The target, a BRCT domain of human microcephalin: MAAPILKDVVAYVEVWSSNGTENYSKTFTTQLVDMGAKVSKTFNKQVTHVIFKDGYQSTWDKAQKRGVKLVSVLWVEKCRTAGAHIDESLFPA

The starting antibody Fv: VH: QVQLVQSGAEVKKPGSSVKVSCKASGYTFFKYDISWVRQAPGQGLEYLGIIYILEGETNYNEKFKGRVTITADKSTSTAYMELSSLRSEDTAVYYCARDGAGGDGSSYLLDVWGQGTMVTVSS VL: DVVMTQSPLSLPVTLGQPASISCRSSQSLLDDDDDNLLYWFQQRPGQSPRRLIYKGTNLDSGVPDRFSGSGSGTDFTLKISRVEAEDVGVYYCMQSIQLPYTFGQGTKLEIK

The site has two faces. One surrounds target Trp16 and Tyr56 and includes Asn19, Gly20, Asp54 and Gln57; the heavy-chain loops sit here. The other is basic, presenting target Lys45, Lys62, Lys65 and Arg66 near the acidic light-chain CDR-L1.

All structures and binding outcomes here are computed, and none is measured. Numbering runs sequentially along each chain. Each trial makes swaps in the best design so far, called the reference.

## Trial 1: Two arginines

Heavy-chain K31R with L54R is predicted to bind worse than the starting design. In CDR-H1, heavy-chain Lys31 forms a salt bridge with target Asp54, while Leu54 of CDR-H2 rests against target Trp16, Gly20, Gly55 and Tyr56. A charged arginine may suit that aromatic surface poorly, but the variant has no reliable pose, and the two effects cannot be separated.

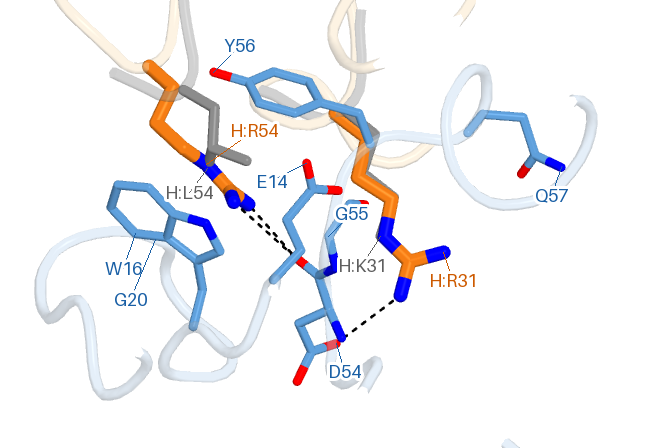
Heavy-chain L54R and K31R near target Trp16, Asp54 and Tyr56, with old side chains gray, new ones orange and target residues blue. Throughout, dashed lines are the polar contacts of just the one model drawn; the discussion ignores those that don't recur across predictions.

## Trial 2: Proline in CDR-H2

Heavy-chain L54P with A101T is classed as strongly affinity-reducing in the prediction. Heavy-chain Ala101 only grazes target Ser58, so Leu54 has more contact to lose. Proline also lacks a backbone NH and could distort the loop, although the complex is too uncertain to show this.

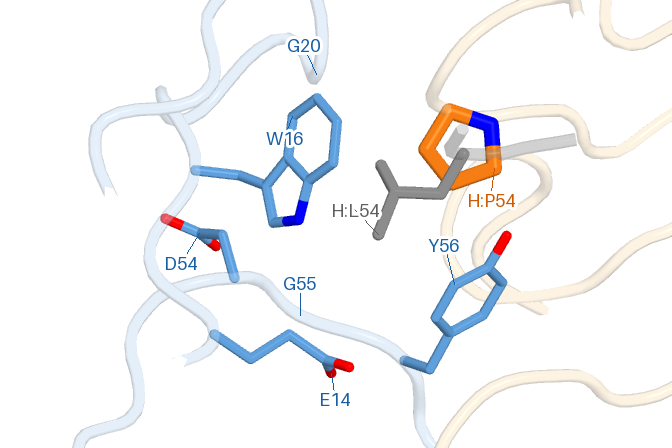
Heavy-chain L54P beside target Trp16, Gly20 and Tyr56.

## Trial 3: Across the heavy-chain loops

All told, the heavy-chain F30N, Y52L, L54Q and Y108H variant is expected to bind far more weakly. In the reference, heavy-chain Phe30 lies on target Asn19 and Gly20, and heavy-chain Tyr108 meets target Gln57 and hydrogen-bonds to Asp61. Changing both along with Leu54 plausibly removes too much packing; no dependable pose emerges.

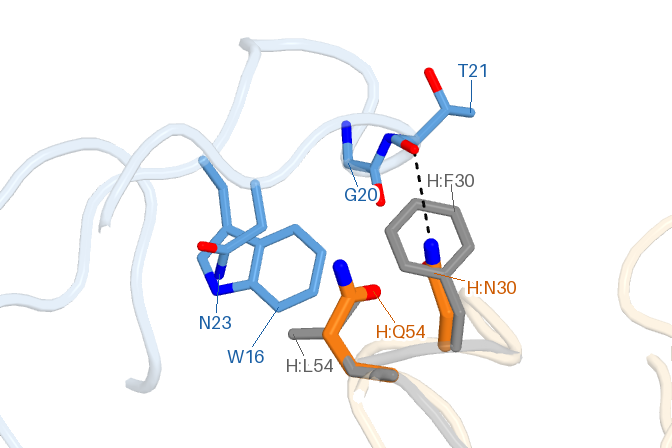
Heavy-chain F30N and L54Q near target Trp16, Gly20 and Asn23, with the old binder overlaid on the new pose.

## Trial 4: Two aspartates

Heavy-chain D104G with light-chain D32E produces tighter predicted binding than the reference. Light-chain Glu32 keeps the aspartate's packing and backbone hydrogen bond with target Lys45 and adds salt bridges to target Lys62 and Arg66. One extra methylene apparently brings the charge within reach. Heavy-chain position 104 loses only a glancing contact with target Lys62. The bridges are a likely explanation, though neither swap is isolated. Both carry forward.

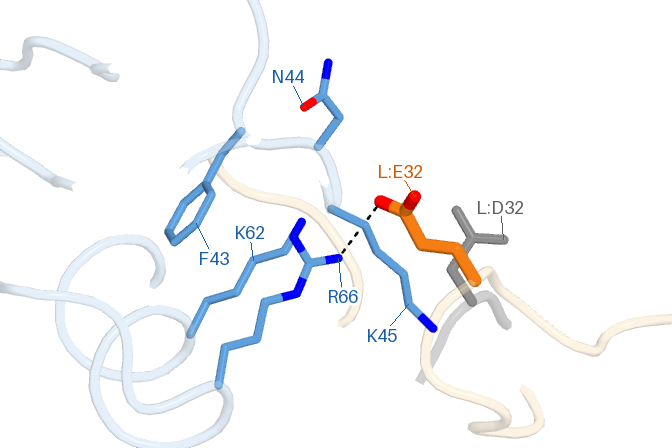
Light-chain D32E among target Lys45, Lys62 and Arg66.

## Trial 5: Around target Tyr56

Here, heavy-chain F30H, I53M, L54I and G102Y together are predicted to bind worse. Heavy-chain His30 and Met53 gain hydrogen bonds, and Tyr102 settles against target Tyr56. However, heavy-chain Ile54 misses target Gly20, and heavy-chain Glu55 loses its packing and hydrogen bond with target Tyr56. The new contacts seem not to repay those losses.

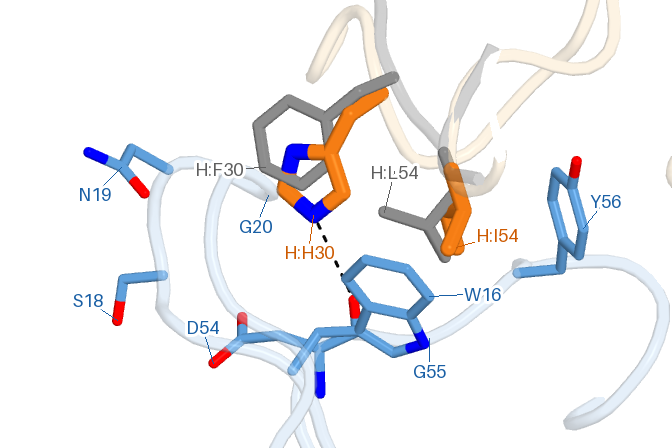
Heavy-chain L54I and F30H with target Trp16, Asn19, Gly20 and Tyr56.

## Trial 6: Threonine in CDR-H1

Heavy-chain K31T is computed to be affinity-reducing. Threonine preserves the backbone hydrogen bond with target Gln57 but packs against target Gly55 instead of Asp54. A long, positive side chain probably suits that acidic neighbor better, and a new backbone bond from heavy-chain Gly100 to target Ser58 does not compensate.

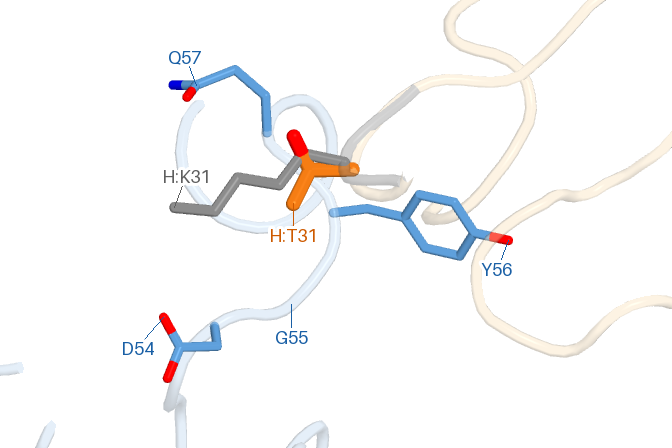
Heavy-chain K31T beside target Asp54, Gly55 and Gln57.

## Trial 7: Both faces of the site

Overall, heavy-chain F30T with light-chain D35Y is expected to bind much more weakly. The swaps remove the ring covering target Asn19 and Gly20 and the charge paired with target Lys65. Either loss could matter, and the variant cannot be placed with confidence.

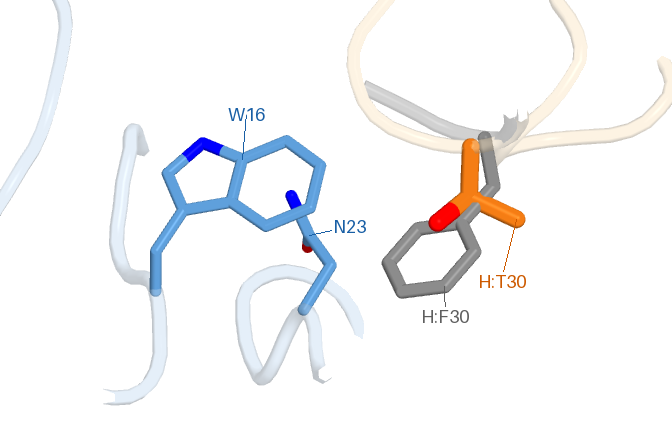
Heavy-chain F30T near target Trp16 and Asn23, with the old binder overlaid on the new pose.

## Trial 8: One tyrosine out, another in

Compared with the reference, heavy-chain Y52L with G102Y gives about equivalent predicted binding and is not kept. Heavy-chain position 52 only brushes target Tyr56 with either side chain, and position 102 makes no lasting contact. Elsewhere, gains and losses may cancel: heavy-chain Lys31 regains its salt bridge, while heavy-chain Asp33 loses a hydrogen bond to target Tyr56.

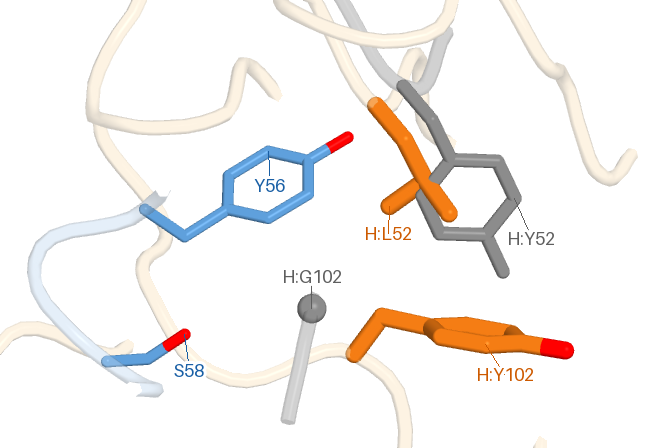
Heavy-chain Y52L and G102Y near target Tyr56 and Ser58.

## Trial 9: Swaps in four loops

This variant, heavy-chain F30Y, Y52M and S107D plus light-chain G56A, is predicted to bind worse. Heavy-chain Tyr30 adds a hydrogen bond to the target Ser18 backbone; the other swapped residues make little or no contact. Nearby bonds rearrange, and light-chain Glu32 stops packing against target Lys45. The contacts identify no clear cause.

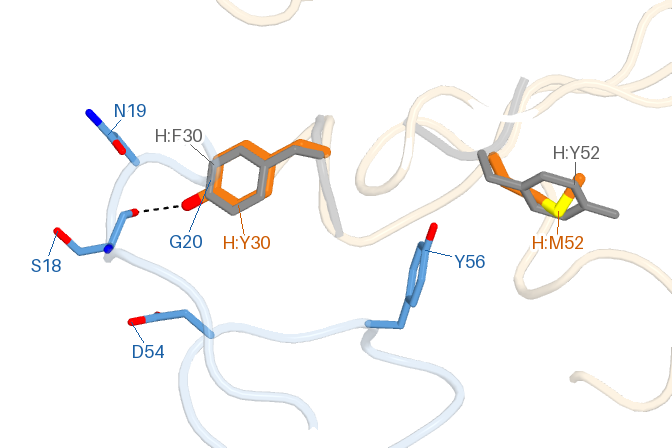
Heavy-chain F30Y and Y52M with target Ser18, Asn19, Gly20 and Tyr56.

## Trial 10: Serine and glutamine

The prediction classes heavy-chain K31S with light-chain E32Q as strongly affinity-reducing. Serine lacks lysine's reach toward target Asp54. Glutamine matches glutamate in size but cannot form its salt bridges to target Lys62 and Arg66. Lost charge pairing is a reasonable inference, though the new pose is unreliable.

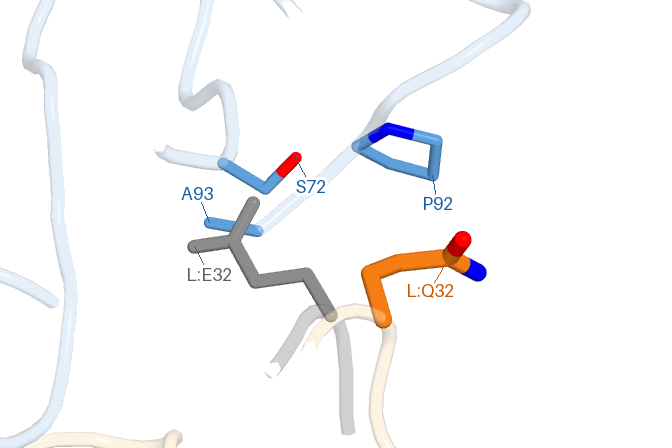
Light-chain E32Q near target Ser72, Pro92 and Ala93, with the old binder overlaid on the new pose.

## Trial 11: Positive charges in CDR-H2

All told, heavy-chain L54R with E55K is modelled as binding more weakly. The arginine still meets target Trp16 and Tyr56 and bonds to the target Asp54 backbone, but gives up leucine's packing against both glycines. Heavy-chain Lys55 scarcely reaches target Tyr56, where glutamate packed and hydrogen-bonded. A poorer fit here apparently outweighs new CDR-H3 backbone bonds.

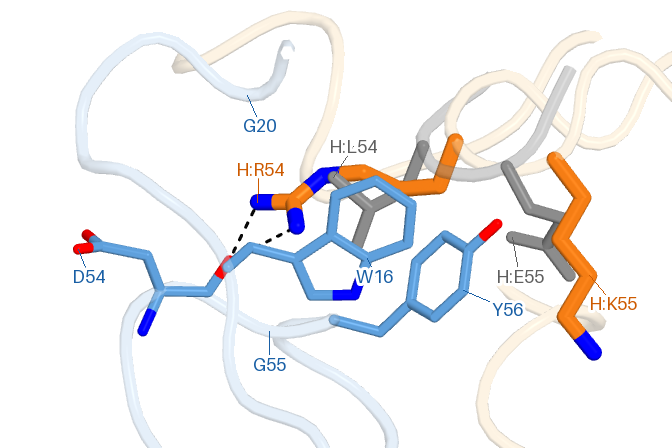
Heavy-chain L54R and E55K against target Trp16, Asp54 and Tyr56.

## Trial 12: A hydroxyl in CDR-H1

Heavy-chain F30Y alone produces predicted binding about equal to the reference and is not kept. The ring stays on target Asn19 and Gly20 and gains a hydrogen bond to the Ser18 backbone, while heavy-chain Asp33 loses its bond to target Tyr56. This swap by itself therefore seems not to explain trial 9.

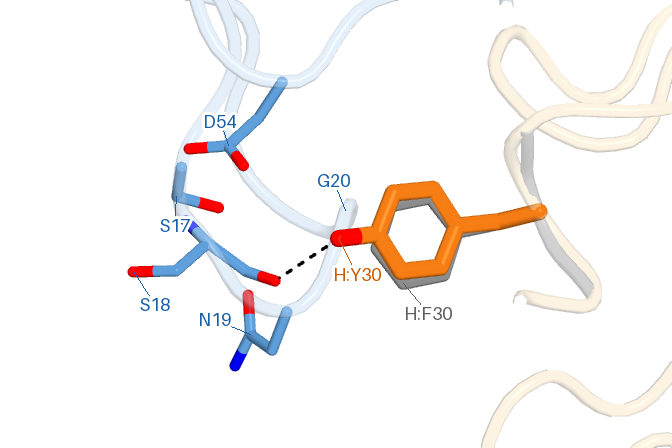
Heavy-chain F30Y beside target Ser18, Asn19 and Gly20.

## Trial 13: Glutamine in CDR-H3

Here, heavy-chain G103Q is predicted to bind better. Glycine only skims target Lys62. Glutamine packs against target Phe43, Ser58, Thr59 and Lys62, hydrogen-bonds to Tyr12 and Thr59, and makes a backbone bond with Ser58. Its length and neutral amide appear to suit this partly polar surface, and the variant becomes the reference.

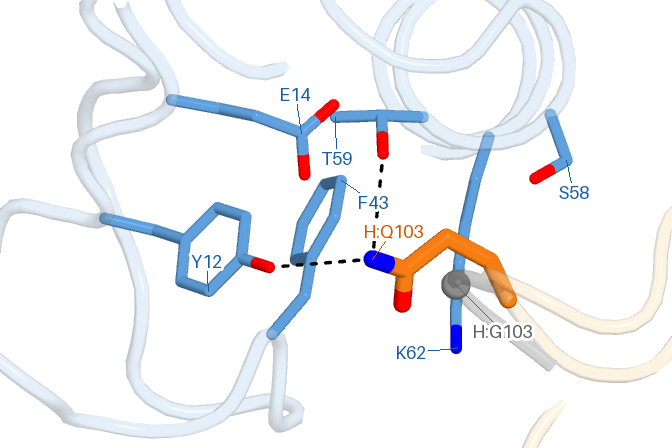
Heavy-chain G103Q among target Tyr12, Phe43, Ser58, Thr59 and Lys62.

## Trial 14: CDR-H2, CDR-H3 and CDR-L3

Heavy-chain Y52M and Q103G with light-chain S96G and Y101R are computed to be affinity-enhancing, and all four carry forward. The glutamine's contacts give way to faint ones, while heavy-chain Gly104 gains a backbone hydrogen bond to target Lys62. Heavy-chain Met52 only grazes target Tyr56, and neither light-chain position steadily touches the target. The contacts do not explain the gain; an indirect effect on loop shape is possible.

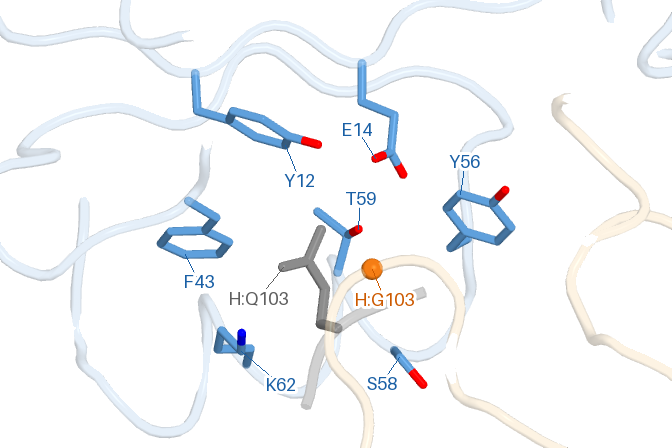
Heavy-chain Q103G near target Tyr12, Ser58, Thr59 and Lys62.

## Trial 15: Heavy-chain position 55

On balance, heavy-chain E55P is expected to bind about the same, so the reference stands. Proline keeps contact with target Tyr56 but loses glutamate's hydrogen bonds and its packing against target Trp16. Heavy-chain Asp33 and Ile53 pick up bonds to target Tyr56, which may compensate.

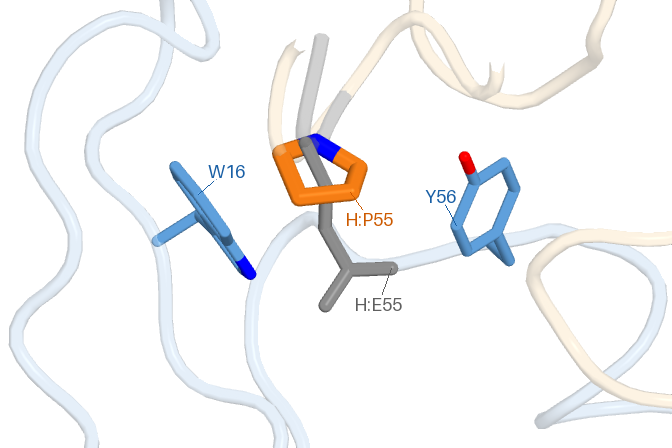
Heavy-chain E55P beside target Trp16 and Tyr56.

## Trial 16: Aspartate in CDR-H2

Compared with the reference, heavy-chain L54D produces far looser predicted binding. This swap isolates the leucine's position. No trustworthy pose results, but a short carboxylate would probably cover target Trp16 and Tyr56 poorly and be costly to remove from water.

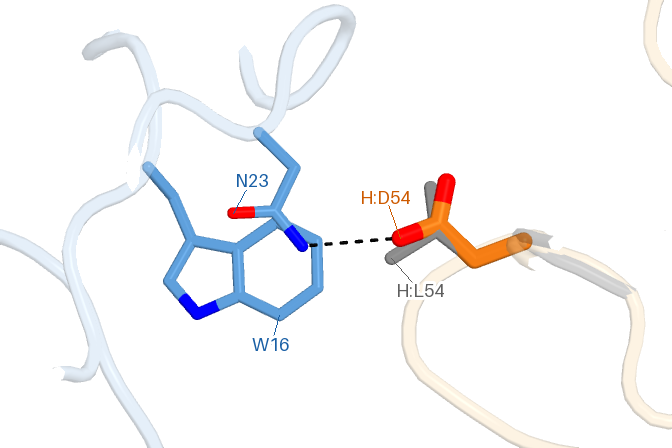
Heavy-chain L54D near target Trp16 and Asn23, with the old binder overlaid on the new pose.

## Trial 17: Histidine and glutamine

Heavy-chain K31H with light-chain D33Q is predicted to bind far worse. Histidine is shorter than the lysine lying against target Asp54 and is mostly uncharged. Glutamine cannot keep the aspartate's salt bridge to target Arg66. Both may contribute, but the new contacts are uncertain.

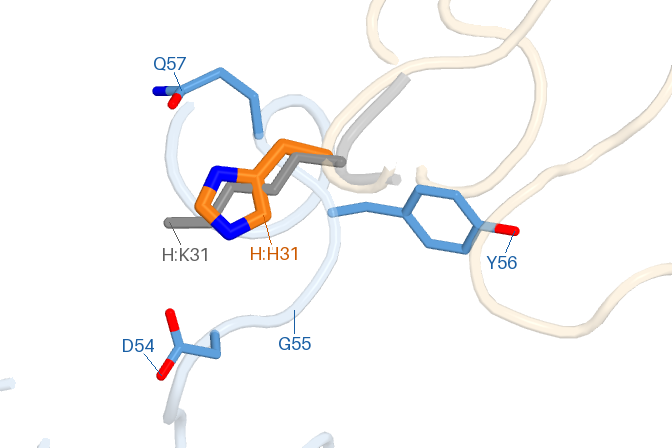
Heavy-chain K31H near target Asp54, Gly55 and Gln57.

## What the target wants

The best design comes from trial 14: VH: QVQLVQSGAEVKKPGSSVKVSCKASGYTFFKYDISWVRQAPGQGLEYLGIIMILEGETNYNEKFKGRVTITADKSTSTAYMELSSLRSEDTAVYYCARDGAGGGGSSYLLDVWGQGTMVTVSS VL: DVVMTQSPLSLPVTLGQPASISCRSSQSLLDEDDDNLLYWFQQRPGQSPRRLIYKGTNLDSGVPDRFSGSGSGTDFTLKISRVEAEDVGVYYCMQGIQLPRTFGQGTKLEIK

It carries heavy-chain Y52M and D104G and light-chain D32E, S96G and Y101R. Its interface is confidently modelled, and it is predicted to bind far better than the start.

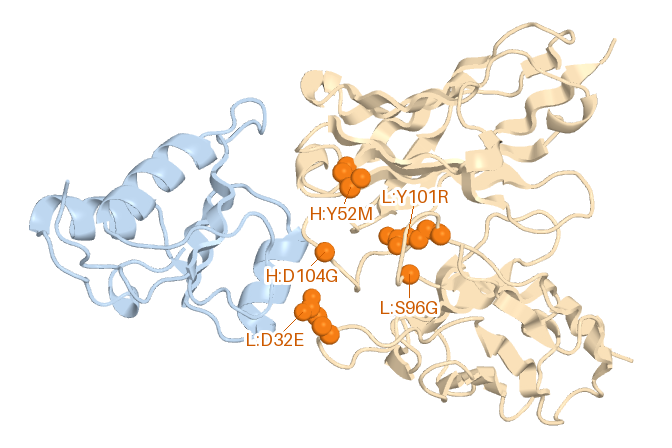
The final complex, with the target pale blue, the binder pale orange and side chains that differ from the start as orange spheres.

On the aromatic face, the predictions favor leucine at heavy-chain 54, against target Trp16 and Tyr56, and lysine at heavy-chain 31, beside target Asp54. Every variant replacing either fares worse, although only L54D and K31T are tested alone. Heavy-chain 30 accepts phenylalanine or tyrosine, and heavy-chain 55 glutamate or proline. Heavy-chain Tyr108 retains its contacts with target Gln57 and Asp61. Glutamine at heavy-chain 103 helps in one background, but the best design does without it.

On the basic face, the predictions favor acidic side chains: light-chain Glu32 and Asp33 toward target Arg66, and light-chain Asp35 toward target Lys65. They argue against neutralizing this cluster, shortening heavy-chain Lys31, or putting a charged or polar side chain in place of heavy-chain Leu54.